An arginine stands on one strand of the target, a FeoA-like domain-containing protein from an unclassified Chloroflexota bacterium. In the starting antibody Fv, the heavy chain pairs with its charge while the light chain hydrogen-bonds to it.

Target sequence: MQSLPVIPLADLKSGESATISALKAGRNINARLSTLGFTPGVMIYMTHNYGHGPIVVTVRDTRIALGRGEAQTILVTREKE

Starting Fv: VH: EVKLEESGGGLVQPGGSMKLSCAASGFTFSRYLMDWVRQSPEKGLEWVAEIYRFFRKLAIHYAESVKGRFTVSRDDSKSSVYLQMNSLRAEDTGIYYCSGMMLEYWGQGTLVTVSA VL: QVVLTQSPGIMSASPGEKVTITCSASSSVNDIYWFQQKPGTSPKLWIYSTSTLMSGVPARFRGSGSGTSYSLTISRMEAEDAATYYCQQNTSRLQTFGGGTKLEIK

Every structure and verdict on binding here is a prediction, untested by experiment. H: and L: mark the antibody's heavy and light chains, each numbered sequentially, and unprefixed residues are the target's. Each candidate edits the template, the best design so far.

## H:F55R and L:R93K

What do H:F55R in CDR-H2 and L:R93K in CDR-L3 do together? Computed binding goes down sharply. H:F55 lies against S17, A18, M43 and E79, and L:R93 forms a salt bridge with D61. The candidate cannot be placed reliably on the target, so its contacts cannot explain the drop.

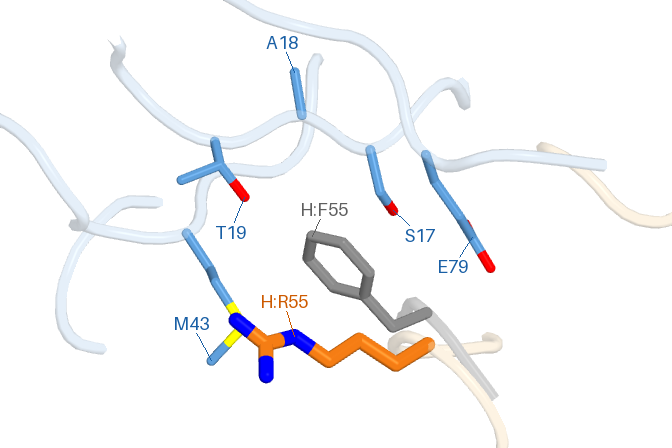
H:F55R, overlaid on the template's pose near S17, A18, M43 and E79, with the old side chain gray, the new one orange and target residues blue. In every panel, a dashed line is a polar contact in that particular model; some don't hold up in repeat predictions, and the text doesn't count them.

## H:F54L

Can leucine stand in for phenylalanine in CDR-H2, as H:F54L? The candidate is expected to be a weaker binder. The ring spans S17, M43, I44 and Y45, whereas leucine reaches only M43 and Y45. This patch seems to need breadth as well as hydrophobicity.

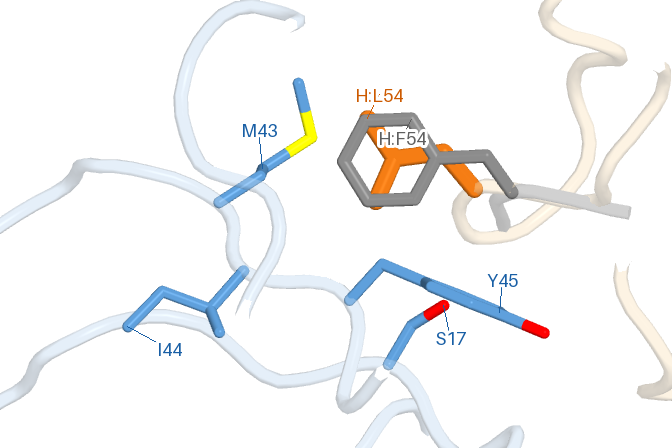
H:F54L with S17, M43, I44 and Y45.

## H:R31L and L:T52Y

What about H:R31L in CDR-H1 with L:T52Y in CDR-L2? Computed binding goes down. Leucine only grazes S14 and G15, giving up arginine's salt bridge to E16 and backbone hydrogen bond to Y45. Tyrosine rests on P54 just as threonine does. The lost polar contacts are a plausible cause, though either edit could contribute.

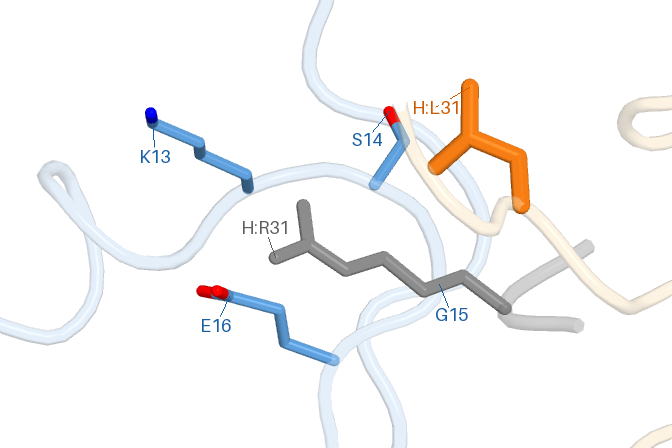
H:R31L with S14, G15 and E16.

## L:R93H

How does L:R93H fare in CDR-L3? It is expected to be a stronger binder. The salt bridge to D61 disappears, and histidine merely brushes D61 and R63. The contacts do not explain the gain, though removing a positive charge near R63 might help. This candidate becomes the template.

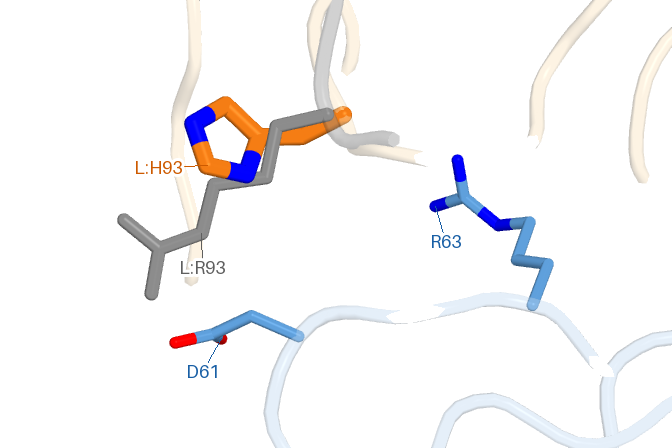
L:R93H with D61 and R63.

## H:F55M

What happens with a flexible side chain in CDR-H2, through H:F55M? Computed binding goes down. Methionine still touches S17, A18, M43 and E79, but the backbone hydrogen bond to S17 is lost. A rigid ring may hold the loop in place better.

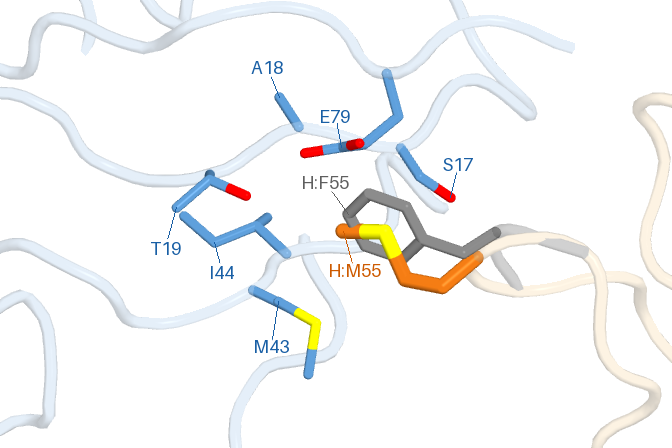
H:F55M with S17, A18, M43 and E79.

## H:R31N and L:Y33W

Where do H:R31N and the CDR-L1 edit L:Y33W lead? To what is expected to be a much weaker binder. Asparagine keeps the G15 contact and backbone bond to Y45 but cannot form the E16 salt bridge. Tryptophan lies against H48 and V56 without tyrosine's hydrogen bond to H48. Each edit removes a polar link, so the blame cannot be divided.

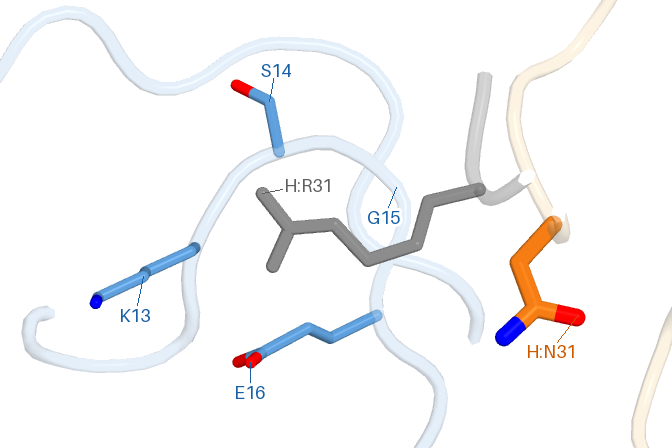
H:R31N with S14, G15 and E16.

## H:R31K and H:M102S

Suppose H:R31K comes with H:M102S in CDR-H3? Computed binding goes down steeply. Lysine forms its salt bridge with E81 instead of E16. Methionine covers T47, H48 and R63, while serine meets only H48, adding a backbone hydrogen bond there. CDR-L3 also loses hydrogen bonds to R63. Thinner packing and the shifted charge pair may both matter.

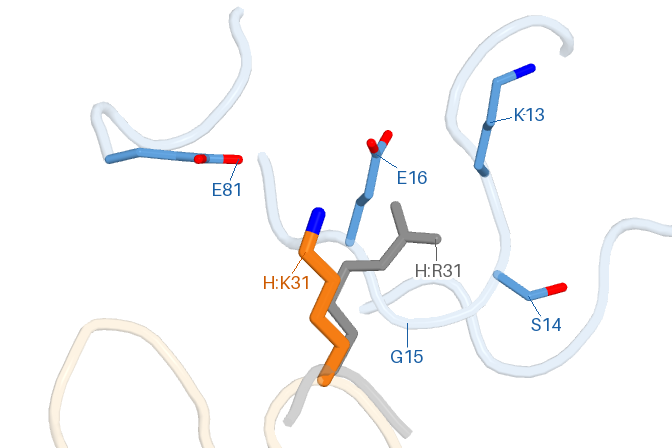
H:R31K with G15, E16 and E81.

## L:Y48F

What does removing a framework hydroxyl, with L:Y48F, do? The result is expected to be a weaker binder. Tyrosine touches Y50, P54 and V56 and hydrogen-bonds to the P54 backbone. Phenylalanine cannot make that bond and settles against H48 and Y50, while H:E104 loses its hydrogen bond to Y50. In this template, the hydroxyl appears to position the ring.

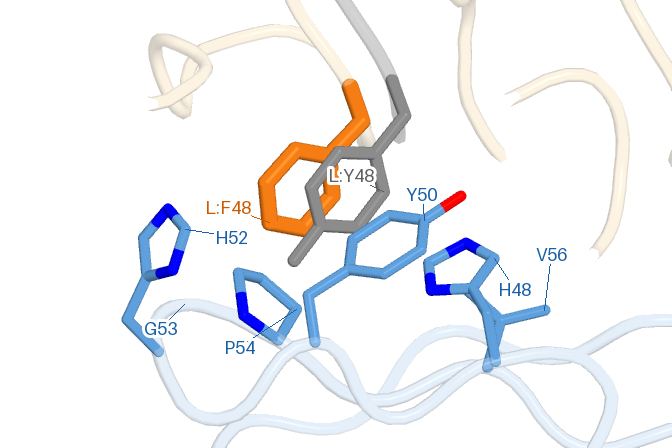
L:Y48F with H48, Y50, P54 and V56.

## L:N30D

Does a negative charge suit CDR-L1, in the form of L:N30D? Computed binding goes down. Asparagine hydrogen-bonds to the R63 backbone, whereas aspartate touches I64 and bonds to the A65 backbone. L:N90 and L:S92 lose their bonds to R63 too. The amide can donate a hydrogen bond where a carboxylate cannot, which may keep this network aligned.

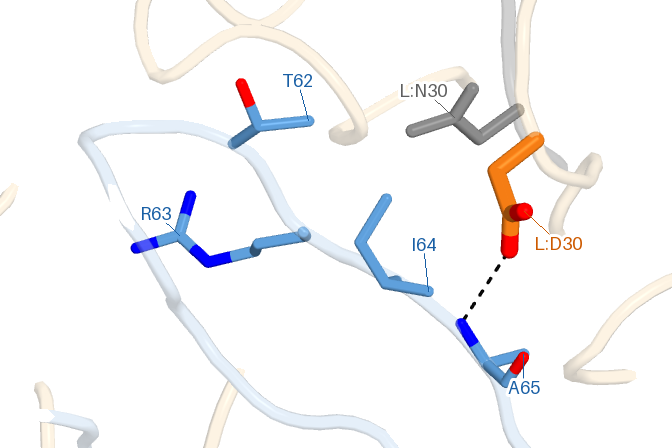
L:N30D with R63, I64 and A65.

## H:Y52N

What if H:Y52N puts a small amide in CDR-H2? A far weaker binder is expected. Asparagine still touches Y45 and even adds a hydrogen bond to it, but H:F55 loses its bond to S17 and L:Y33 its bond to H48. The new bond seems a poor substitute for an aromatic ring against Y45.

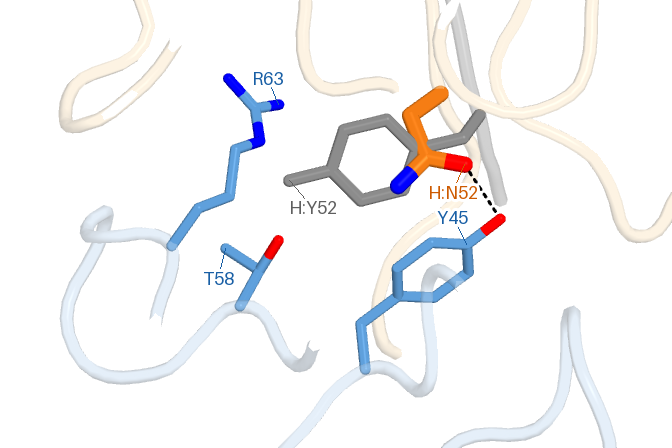
H:Y52N with Y45, T58 and R63.

## L:N90D

And an acid in CDR-L3, with L:N90D? Computed binding goes down by a wide margin. Aspartate still lies against R63 but forms no salt bridge and loses asparagine's backbone hydrogen bond. L:S92 loses its bond to R63, and L:Y33 leaves H48. Opposite charges evidently need the right geometry, and R63 already pairs with H:E50 in the starting design.

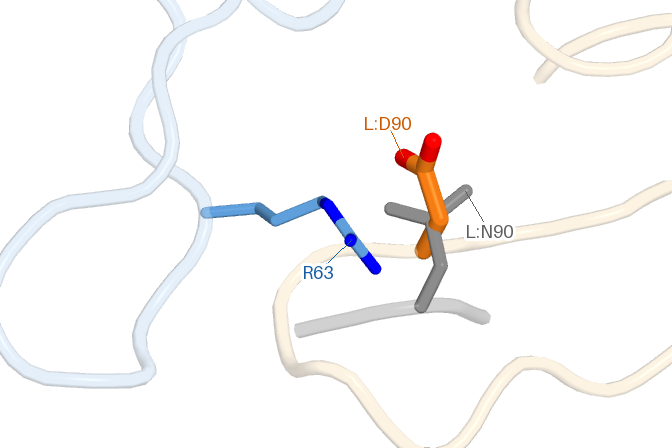
L:N90D with R63.

## L:Y48F and L:S49V

What happens when L:Y48F is joined by L:S49V in CDR-L2? Computed binding goes up. Serine only skims the target, while valine sits against P54 and A65. The phenylalanine again lacks the hydrogen bond but now covers H48, P54 and V56. Since L:Y48F alone sets this template back, valine makes the difference, probably by filling nonpolar space, though it is not tried alone. Both edits enter the template.

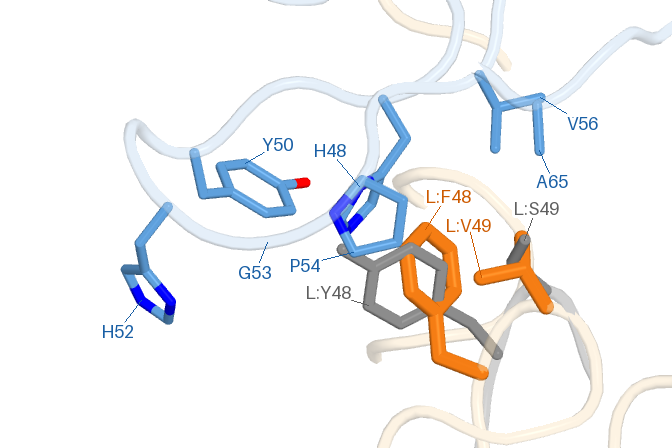
L:Y48F and L:S49V with H48, P54, V56 and A65.

## H:F54H and L:V49S

How about H:F54H together with L:V49S? This is expected to be a much weaker binder. Histidine keeps M43, I44 and Y45 and hydrogen-bonds to S17, while serine all but lets go of P54 and A65. Both edits make a hydrophobic contact more polar, and either could drive the loss.

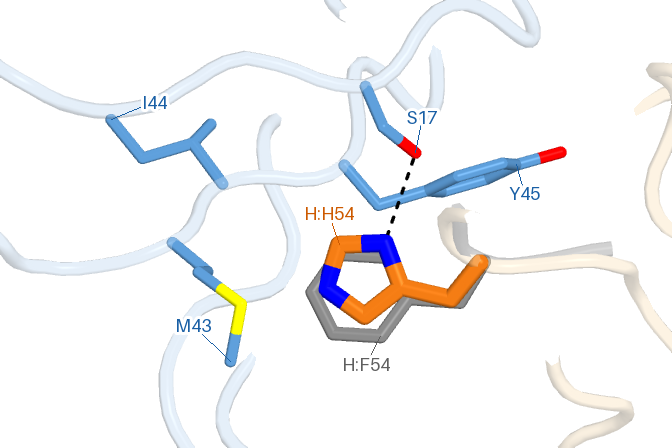
H:F54H with S17, M43, I44 and Y45.

## H:Y52G

What follows when H:Y52G removes a CDR-H2 side chain altogether? Computed binding goes down heavily. Glycine makes no lasting contact where tyrosine meets Y45. Nearby, H:F54 slips off S17, and H:F55 loses A18 and its bond to S17. Taken with H:Y52N, this suggests that the ring also braces the loop.

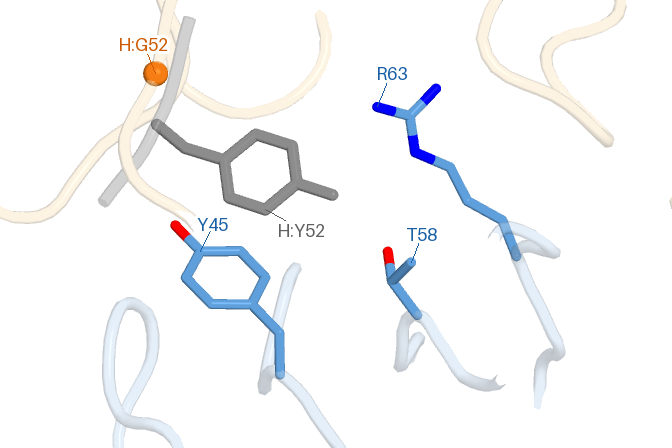
H:Y52G with Y45, T58 and R63.

## H:E104A

What does trimming CDR-H3 with H:E104A bring? A stronger binder is expected. In this template, glutamate hardly reaches H48 or Y50, whereas alanine sits against Y50. H:M101 gains contact with S14 and a backbone hydrogen bond to Y50, and H:M102 returns to R63, though L:F48 leaves P54 and V56. Shedding a poorly used charge probably lets the loop settle closer. The edit is carried forward.

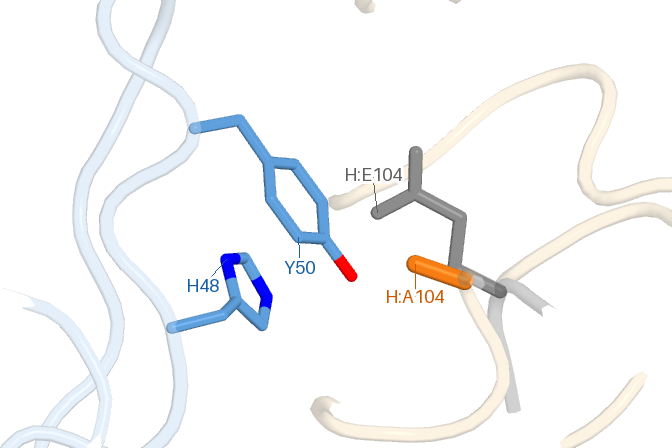
H:E104A with H48 and Y50.

## L:N30V

Would a nonpolar residue serve in CDR-L1, as L:N30V? Computed binding goes down. Valine's side chain cannot hydrogen-bond to the R63 backbone and finds no steady contact, and L:N90 also comes away from R63. Like aspartate, valine lacks the amide donor that this position seems to need.

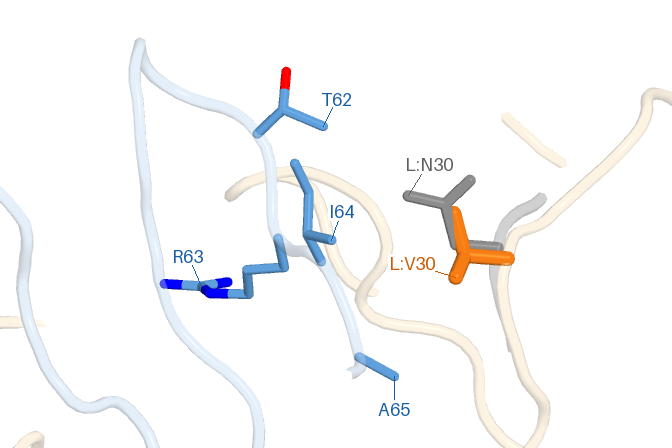
L:N30V with R63, I64 and A65.

## L:F48Y and L:L53F

What comes of L:F48Y combined with L:L53F in CDR-L2? Computed binding stays about level. Tyrosine keeps H48 and Y50, trades packing on H52 for P54, and hydrogen-bonds to the H52 backbone. The new phenylalanine loses leucine's backbone bond to H52 and has no steady contact. These changes may cancel out, and the template stays.

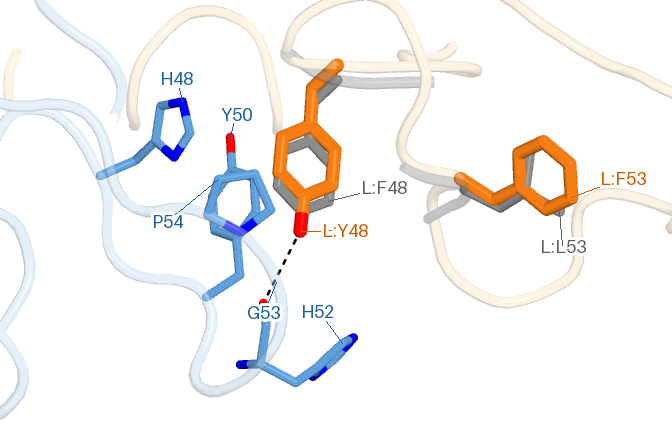
L:F48Y and L:L53F with H48, Y50, H52 and P54.

## The resulting design

The best design carries H:E104A, L:Y48F, L:S49V and L:R93H. It has a confidently modelled interface and is expected to be a much stronger binder than the starting Fv.

Final Fv: VH: EVKLEESGGGLVQPGGSMKLSCAASGFTFSRYLMDWVRQSPEKGLEWVAEIYRFFRKLAIHYAESVKGRFTVSRDDSKSSVYLQMNSLRAEDTGIYYCSGMMLAYWGQGTLVTVSA VL: QVVLTQSPGIMSASPGEKVTITCSASSSVNDIYWFQQKPGTSPKLWIFVTSTLMSGVPARFRGSGSGTSYSLTISRMEAEDAATYYCQQNTSHLQTFGGGTKLEIK

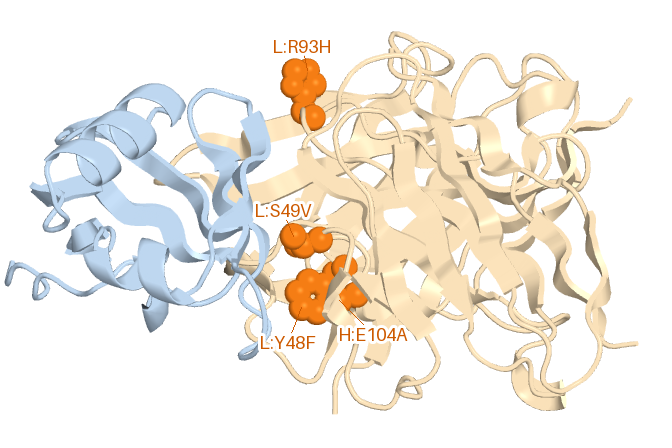
The whole final complex, with the target pale blue, the binder pale orange and side chains that differ from the start as orange spheres.

What does this target want from a binder? Across S17, M43 and Y45, the predictions favor aromatic rings at H:Y52, H:F54 and H:F55. They also support keeping H:R31 beside E16, H:M102 across T47, H48 and R63, and H:Y33's light-chain counterpart in this role, the tyrosine L:Y33, at H48, although these positions change only in paired edits.

Around R63, they favor neutral amides at L:N30 and L:N90, and histidine over arginine at L:H93. Along the loop from Y50 to P54, they favor compact nonpolar side chains at H:A104 and L:V49, with the ring of L:F48 accompanied by that valine.

The predictions argue against shrinking the CDR-H2 rings, adding acids simply because R63 is nearby, and assuming that every salt bridge is worth keeping.